Substitutions in a minibinder against a DUF4232 domain-containing protein

The surface covered by the binder combined exposed methionine, tryptophan and tyrosine side chains with an aspartate-rich loop, a second loop bearing hydrophobic residues, and a nonpolar helix near the N terminus. It belonged to a DUF4232 domain-containing protein from Nocardiopsaceae, and the binder was an 80-residue minibinder. All structures and outcomes were computed, by comparing predicted interfaces, and none was measured.

Target sequence: MAGILAALTTALLTGSASYAGEASSSTSPTPSESRPILGTSEASKSTWDGAIVEIRELKRSKTGEYAQLVWTLKNNSNANISLVELENTTYIYPGSSTGSGLVLIDEKQGVRFNPYIDSDQDCMCAGADHLPTMFHLITYPEFQNTYWASYRLSAETEKVTVEIPGFLPIKDVPVS

Starting binder sequence: GKENVIEFAKSLGLKLIEEYDSDSPNMFVLEVIDDDGNEYTFYVIKLKRGRFLIRAVDEDGDSVVMFLSNDNKIEEKIEY

Structure prediction before any mutation:
């Protein structure tokens, strides 16, 4: 009896050190609209006036070393909003970089965390879809999309400010 | 391409239910199911040199994020 996490763990046992994660698949929320909103930001860029970002999740990995940010872009503006325009403005990802621009700041420690970059210099960040299950680079006016990024966080980090290109920063987002 | 990730899912004992294209040729979605009827969504980004970035999400919203090599080996995996 295995969920996706257990299935992936089992498949990897033959090739690496791993651990069993037994997933309970009972009380799942419906996608995108069932998770609590941890913070909200409005566009600060005039061409995106009316657009909103909602933080849906900032959750540590099972080892605690990483955290996943899940956010929803609600495009209540009159302009297309592309993940290309949400690229990091202070750190360069020579490989894949779209959607890499959401930076986590531990204000207490004075530390900034960019999305994780692997040895091939690709961002561990991507778009994730809102229902119906679509995965889009562009969020069109009156639509929304849910996106994600992974971060290597300090063990001491308990809450962050989320900086978002073209949006007001979102303070006091808890890490769970 | 997409066929590599479908083969990877099959190697995990998952069957393809549906696939969706994106407004980008490097992005697509697979809906897959295991033998117990549990459904999963793979959000896939095609990277350079035939690599993939995959976020796999179960019905509870738990996820695994991984880099996949062009020969379907997991290069890095994070469970959430």
């Amino acid at each position: 009896m295995a969920g996706i996490l257990a299935a992936l763990t089992t498949a990897l046992l033959t090739g690496s050190a791993s651990y069993a994660g037994e997933a309970s698949s009972s009380t799942s929320p419906t996608p995108s609209e069932s998770r609590p909103i941890l913070g909200t930001s409005e566009a600060s860029k005039s061409t995106w006036d009316g657009a909103i970002v909602e933080i849906r999740e900032l959750k540590r990995s099972k080892t605690g070393e990483y955290a996943q940010l899940v956010w929803t872009l609600k495009n209540n503006s009159n302009a297309n909003i592309s993940l290309v325009e949400l690229e990091n403005t202070t750190y360069i990802y020579p490989g894949s970089s779209t959607g890499s621009g959401l930076v986590l700041i531990d204000e207490k420690q004075g530390v900034r965390f960019n999305p994780y970059i692997d040895s091939d210099q690709d961002c561990m960040c991507a778009g994730a879809d809102h229902l119906p299950t679509m995965f889009h680079l562009i969020t069109y006016p009156e639509f929304q999309n849910t996106y994600w990024a992974s971060y290597r966080l300090s063990a001491e980090t308990e809450k962050v400010t989320v900086e978002i290109p073209g949006f007001l920063p979102i303070k006091d987002v808890p890490v769970s | 391409g997409k066929e590599n990730v479908i083969e990877f899912a099959k190697s995990l004992g998952l069957k393809l239910i549906e696939e969706y294209d994106s407004d980008s040729p490097n992005m697509f979605v697979l809906e897959v199911i295991d033998d117990d009827g549990n459904e999963y969504t793979f959000y896939v980004i095609k990277l350079k040199r035939g690599r993939f970035l995959i976020r796999a999400v179960d019905e509870d919203g738990d996820s695994v994020v991984m880099f996949l090599s062009n020969d379907n080996k997991i290069e890095e995996k994070i469970e959430y």

Each step made one or more substitutions in the current lead, the best binder up to that point, and was judged against it.

Step 1 made F67I in the starting design, at a phenylalanine of the fifth strand that lay against target Asp118, Asp122 and Met124. The variant ranked worse and was dropped. Isoleucine kept only the methionine contact, and binder Val65 lost its own contact with that residue. The smaller, branched side chain probably could not span the patch covered by the ring.

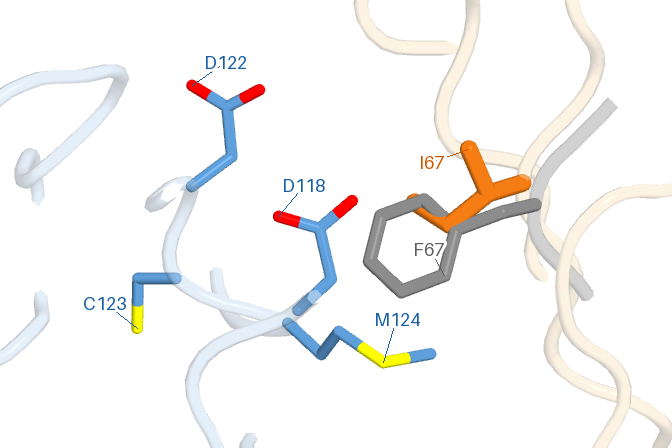
F67I, with the old side chain in gray, the new one in orange, and target Asp118, Asp122 and Met124 in blue. In every panel, a dashed line is a polar contact in that particular model; the text counts only contacts that most of the models share.

Step 2, R55K, changed an arginine of the fourth strand that hydrogen-bonded to target Gln68 and rested on Trp148. Computed binding went up, and the variant became the current lead. Lysine kept both interactions and added a salt bridge to target Asp129, although it lay near the like-charged Arg35. The pose shifted, bringing binder Tyr20 and Val29 onto target Pro132, while binder Ser63 lost its hydrogen bond to target Gln68. The new ion pair and packing plausibly outweighed the costs.

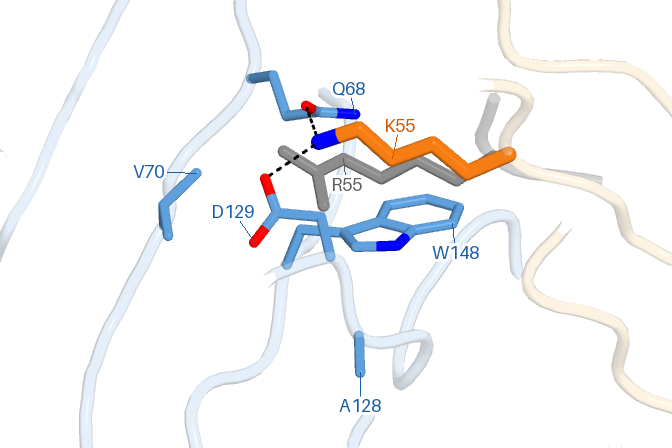
R55K among target Gln68, Asp129 and Trp148.

In step 3, K77L replaced a lysine of the sixth strand that only grazed target Gly3 and Ala7. The variant ranked far worse and was discarded. It could not be placed reliably on the target, an effect that the faint original contacts did not explain.

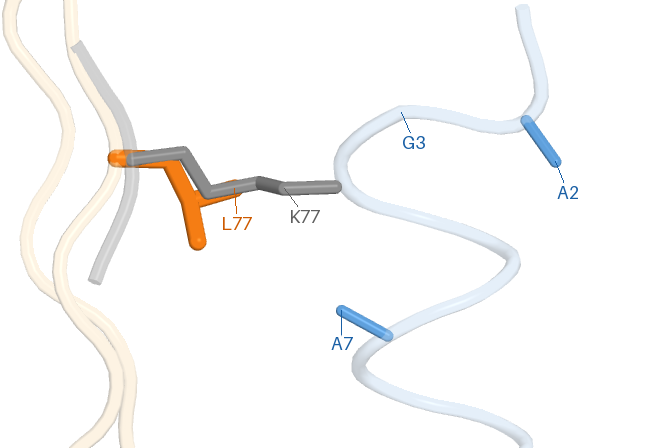
K77L, overlaid on the earlier pose, near target Ala2, Gly3 and Ala7.

Step 4 tried K77E, reversing the charge of the same lysine beside target Gly3 and Ala7. Computed binding fell steeply, so lysine stayed. No dependable pose emerged. Since both a nonpolar and an acidic replacement fared badly, the positive charge may have mattered, though no partner for it was evident.

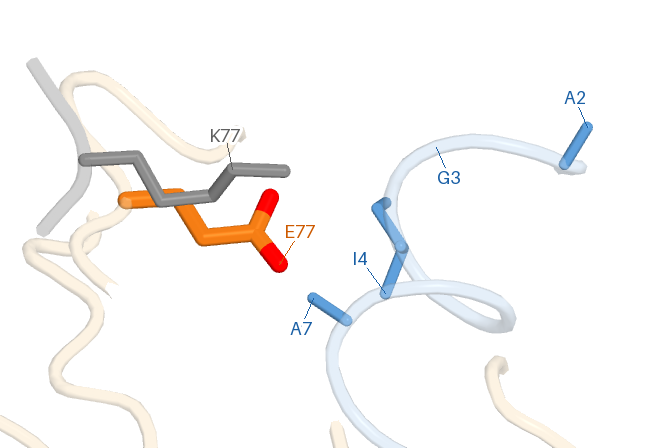
K77E beside target Gly3, Ile4 and Ala7.

Step 5 introduced R51H in the fourth strand, where arginine formed salt bridges with target Asp118, Asp120 and Asp122. The result was a much poorer predicted binder, and arginine was retained. The variant's placement was uncertain. Histidine is shorter and mostly uncharged at neutral pH, so it was presumably unable to pair with this acidic cluster.

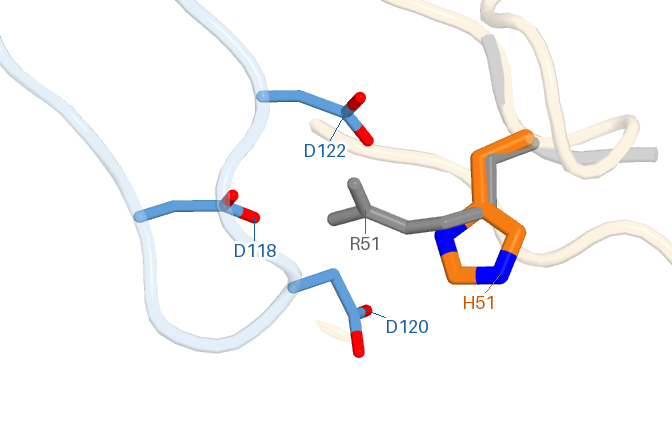
R51H, overlaid on the earlier pose, with target Asp118, Asp120 and Asp122.

Step 6 combined Y20F/D23E/S63M/E76A. Binder Tyr20 had contacted target Pro132 and Thr133, while binder Asp23 had touched target His136 and hydrogen-bonded to the backbone of Leu137 and Ile138. Binder Ser63 had brushed target Gln68, and binder Glu76 had hydrogen-bonded to target Tyr116. The combination ranked far worse and was not kept. It gave no trustworthy pose. Disturbed hydrogen bonds may have contributed, but no single substitution could be blamed.

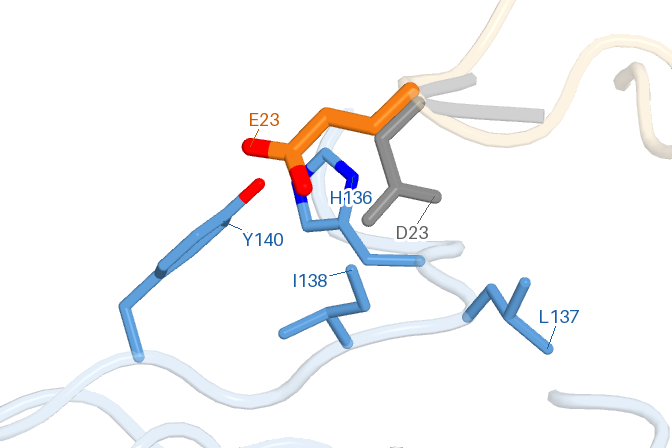
D23E, overlaid on the earlier pose, with target His136, Leu137 and Ile138.

In step 7, D58W put a bulky aromatic group in place of a fourth-strand aspartate that touched target Leu12. Computed binding was essentially unchanged, and the current lead stood. Tryptophan lay against target Ala11 and Gly15 instead, apparently exchanging one contact on the helix for others of similar worth.

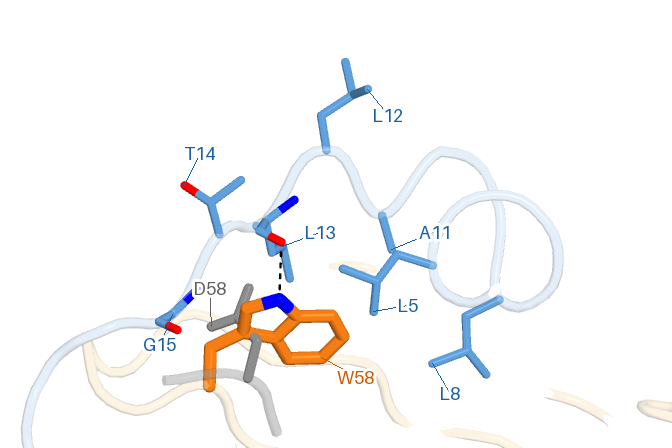
D58W alongside target Ala11, Leu12 and Gly15.

Step 8 applied Y20L/D60L/F67N/Y80A. Binder Tyr20 had met target Pro132 and Thr133, binder Asp60 had hydrogen-bonded to target Ser16, and binder Phe67 had covered target Asp118, Asp122 and Met124. The binder's terminal Tyr80 had nestled among target Arg60, Ser61, Tyr66, Ala67 and Gln68, with a hydrogen bond to Ser150. Computed binding went down sharply, and the set was rejected. The complex could not be modelled with confidence. Removing three aromatic rings probably cost much packing, although the four effects were not separable.

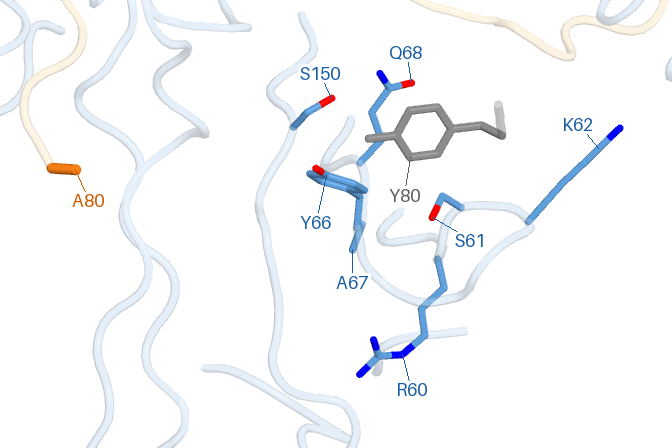
Y80A, overlaid on the earlier pose, among target Arg60, Tyr66, Gln68 and Ser150.

Step 9, L53E, placed a charge in the fourth strand, where leucine sat on target Met124 and Trp148. This variant ranked far below the current lead and was set aside. Glutamate found no consistent partner, the pose moved, and binder Tyr20 and Val29 came away from target Pro132. Burying a carboxylate against nonpolar side chains was probably too costly.

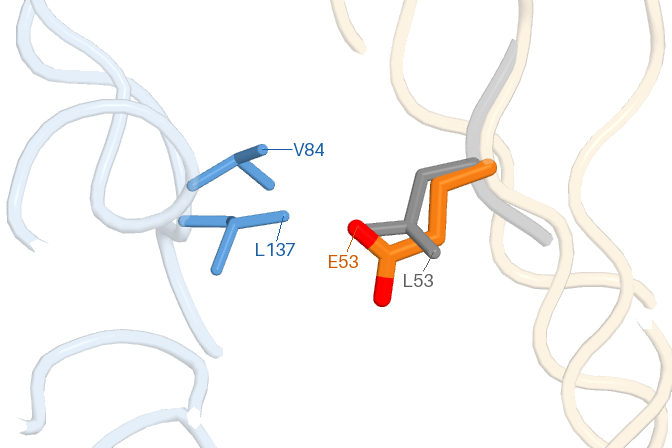
L53E, with the old binder overlaid on the new pose, near target Val84 and Leu137.

Step 10 used F67V to shrink the binder side chain lying over target Asp118, Asp122 and Met124. It yielded a poorer predicted binder, so phenylalanine remained. Valine only skimmed target Asp118 and Met124, and in the shifted pose binder Glu76 lost its hydrogen bond to target Tyr116. As with isoleucine, a compact aliphatic group seemed to lack the ring's reach.

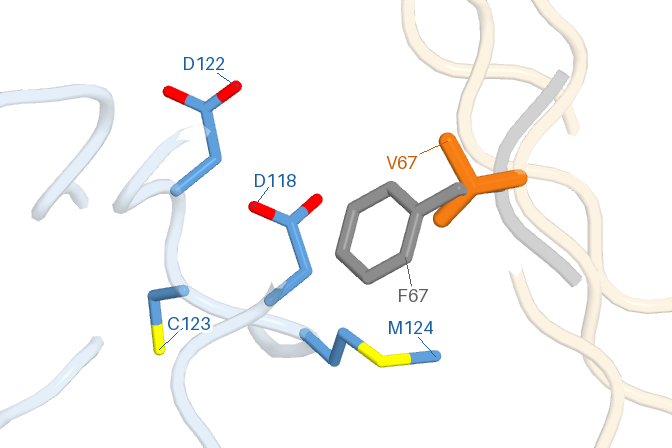
F67V facing target Asp118, Asp122 and Met124.

In step 11, L53M exchanged the leucine on target Met124 and Trp148 for another hydrophobic residue. Computed binding went down, and the substitution was not adopted. Methionine touched the same two residues, so its contacts did not explain the decline. Together with the glutamate result, this suggested that both the nonpolar character and the shape of leucine suited the site.

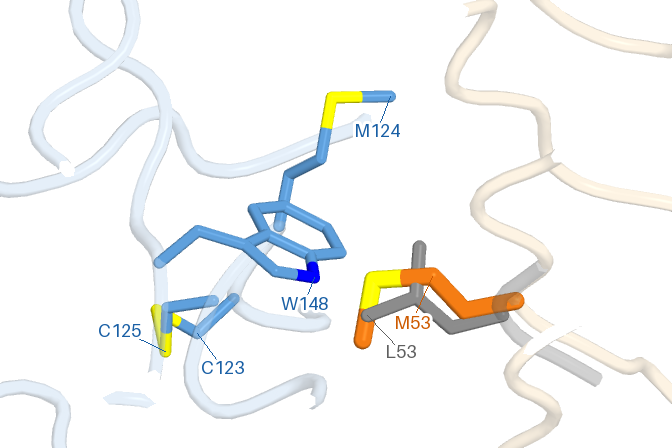
L53M against target Met124 and Trp148.

Step 12 brought together S22D/D36I/L47F/E76K. Binder Ser22 had hydrogen-bonded to the backbone of target Phe135, whereas binder Asp36, in another loop, had no regular contact. Binder Leu47, in the third strand, had touched target Asp122, and binder Glu76, in the sixth, had hydrogen-bonded to target Tyr116. The variant was a better predicted binder and became the current lead, with all four substitutions carried forward alongside R55K.

In the shifted pose, binder Asp22 lay against target Pro132 and Phe135 and hydrogen-bonded to the backbone of His136. Binder Asp23 gave up its bond to target Leu137 and made a backbone-to-backbone one with Met134. Binder Phe47 reached target Ser96 as well as Asp122, while binder Ile36 made no lasting contact. Binder Lys76 hydrogen-bonded to target Tyr66 and ran along Tyr66, Tyr116 and Met124, despite the nearby positive charge of target Arg152. Broader packing may have accounted for the gain, but it could not be assigned to any one substitution.

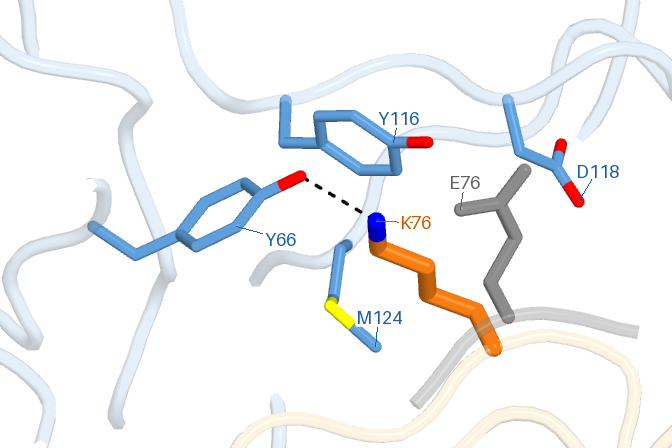
E76K among target Tyr66, Tyr116, Asp118 and Met124.

Step 13, K55R, restored the original residue where lysine engaged target Gln68, Asp129 and Trp148. The reversion ranked far worse, and lysine was kept. Arginine held on to target Gln68 and Trp148 but lacked the salt bridge, and as the pose moved, binder Asp23 lost target Met134 and Phe135. Lysine was thus favored in two backgrounds, probably because its shorter side chain placed the charge where target Asp129 could meet it.

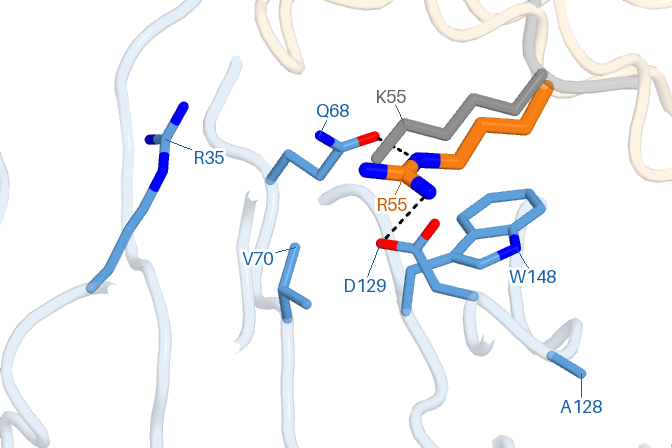
K55R with target Arg35, Gln68, Asp129 and Trp148.

In step 14, F47H altered the binder ring that touched target Ser96 and Asp122. The two designs ranked about equally, leaving the current lead in place. Histidine lost the aspartate contact but stayed against the serine and hydrogen-bonded to it, which may have been an even trade.

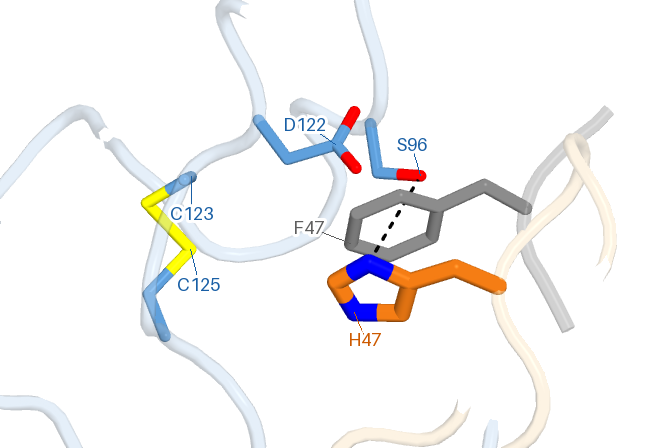
F47H next to target Ser96 and Asp122.

Step 15 made Y80H at the binder's C terminus, where tyrosine lay among target Arg60, Ser61, Tyr66, Ala67 and Gln68 and hydrogen-bonded to Ser150 and the Ala67 backbone. A large fall in computed binding followed, and tyrosine was retained. The variant had no reliable pose. Histidine was probably too short to fill the site and reach the same hydrogen-bond partners.

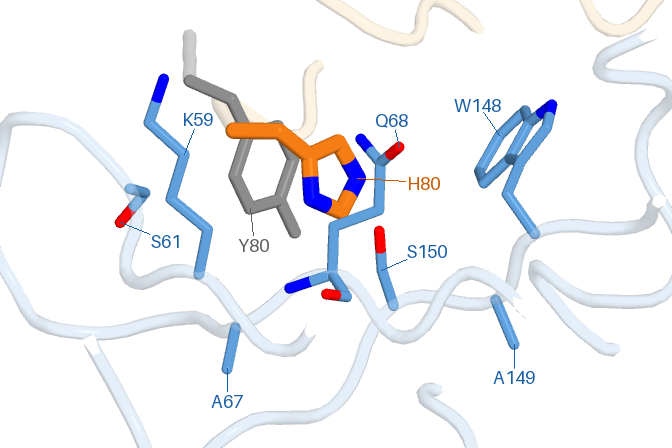
Y80H, overlaid on the earlier pose, with target Ser61, Ala67, Gln68 and Ser150.

Step 16, Y20R, replaced a first-strand tyrosine that now rested on target Leu131 and Pro132. The variant was a poorer predicted binder and was not taken up. Arginine made no persistent contact, binder Asp23 lost its backbone bond to target Met134, and binder Met27 left target Ala128. A flexible, charged side chain likely suited this nonpolar stretch of loop less well than a ring.

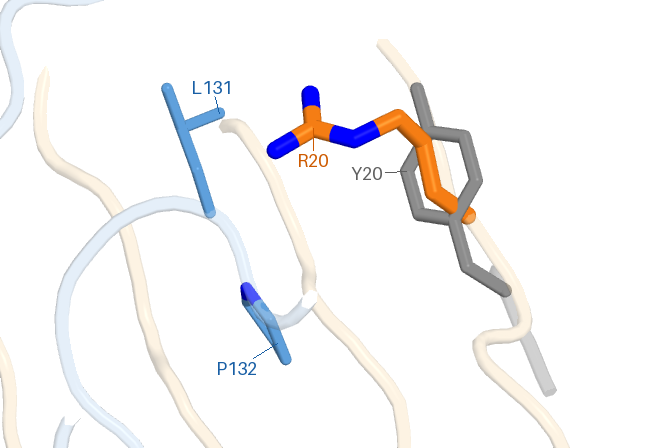
Y20R beside target Leu131 and Pro132.

The best design overall came from step 12. It carried S22D/D36I/L47F/R55K/E76K, ranked better than the starting design and had a confidently predicted interface.

Final binder sequence: GKENVIEFAKSLGLKLIEEYDDDSPNMFVLEVIDDIGNEYTFYVIKFKRGRFLIKAVDEDGDSVVMFLSNDNKIEKKIEY

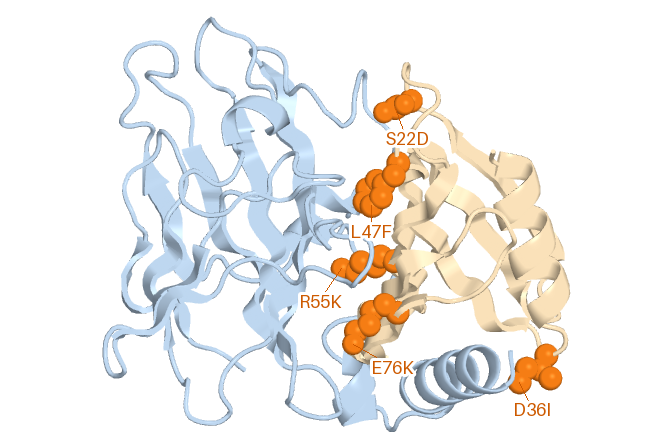
The whole final complex, with the target in pale blue, the binder in pale orange and side chains that differ from the start as orange spheres.

Against this target, the predictions favored positive charges facing the aspartates: arginine at binder position 51 for target Asp118, Asp120 and Asp122, and lysine at position 55 for target Asp129. They also favored leucine at position 53 and phenylalanine at 67 around target Met124, tyrosine at 80 reaching target Ser150, and tyrosine at 20 on target Pro132. Lysine was preferred at position 77 for reasons that remained unclear. Binder Asp22, Ile36, Phe47 and Lys76 were supported only as a group, while histidine at 47 and tryptophan at 58 were tolerated without gain. The changes that the predictions argued against were histidine at 51 or 80, arginine at 20 or 55, glutamate or even methionine at 53, small branched residues at 67, and leucine or glutamate at 77.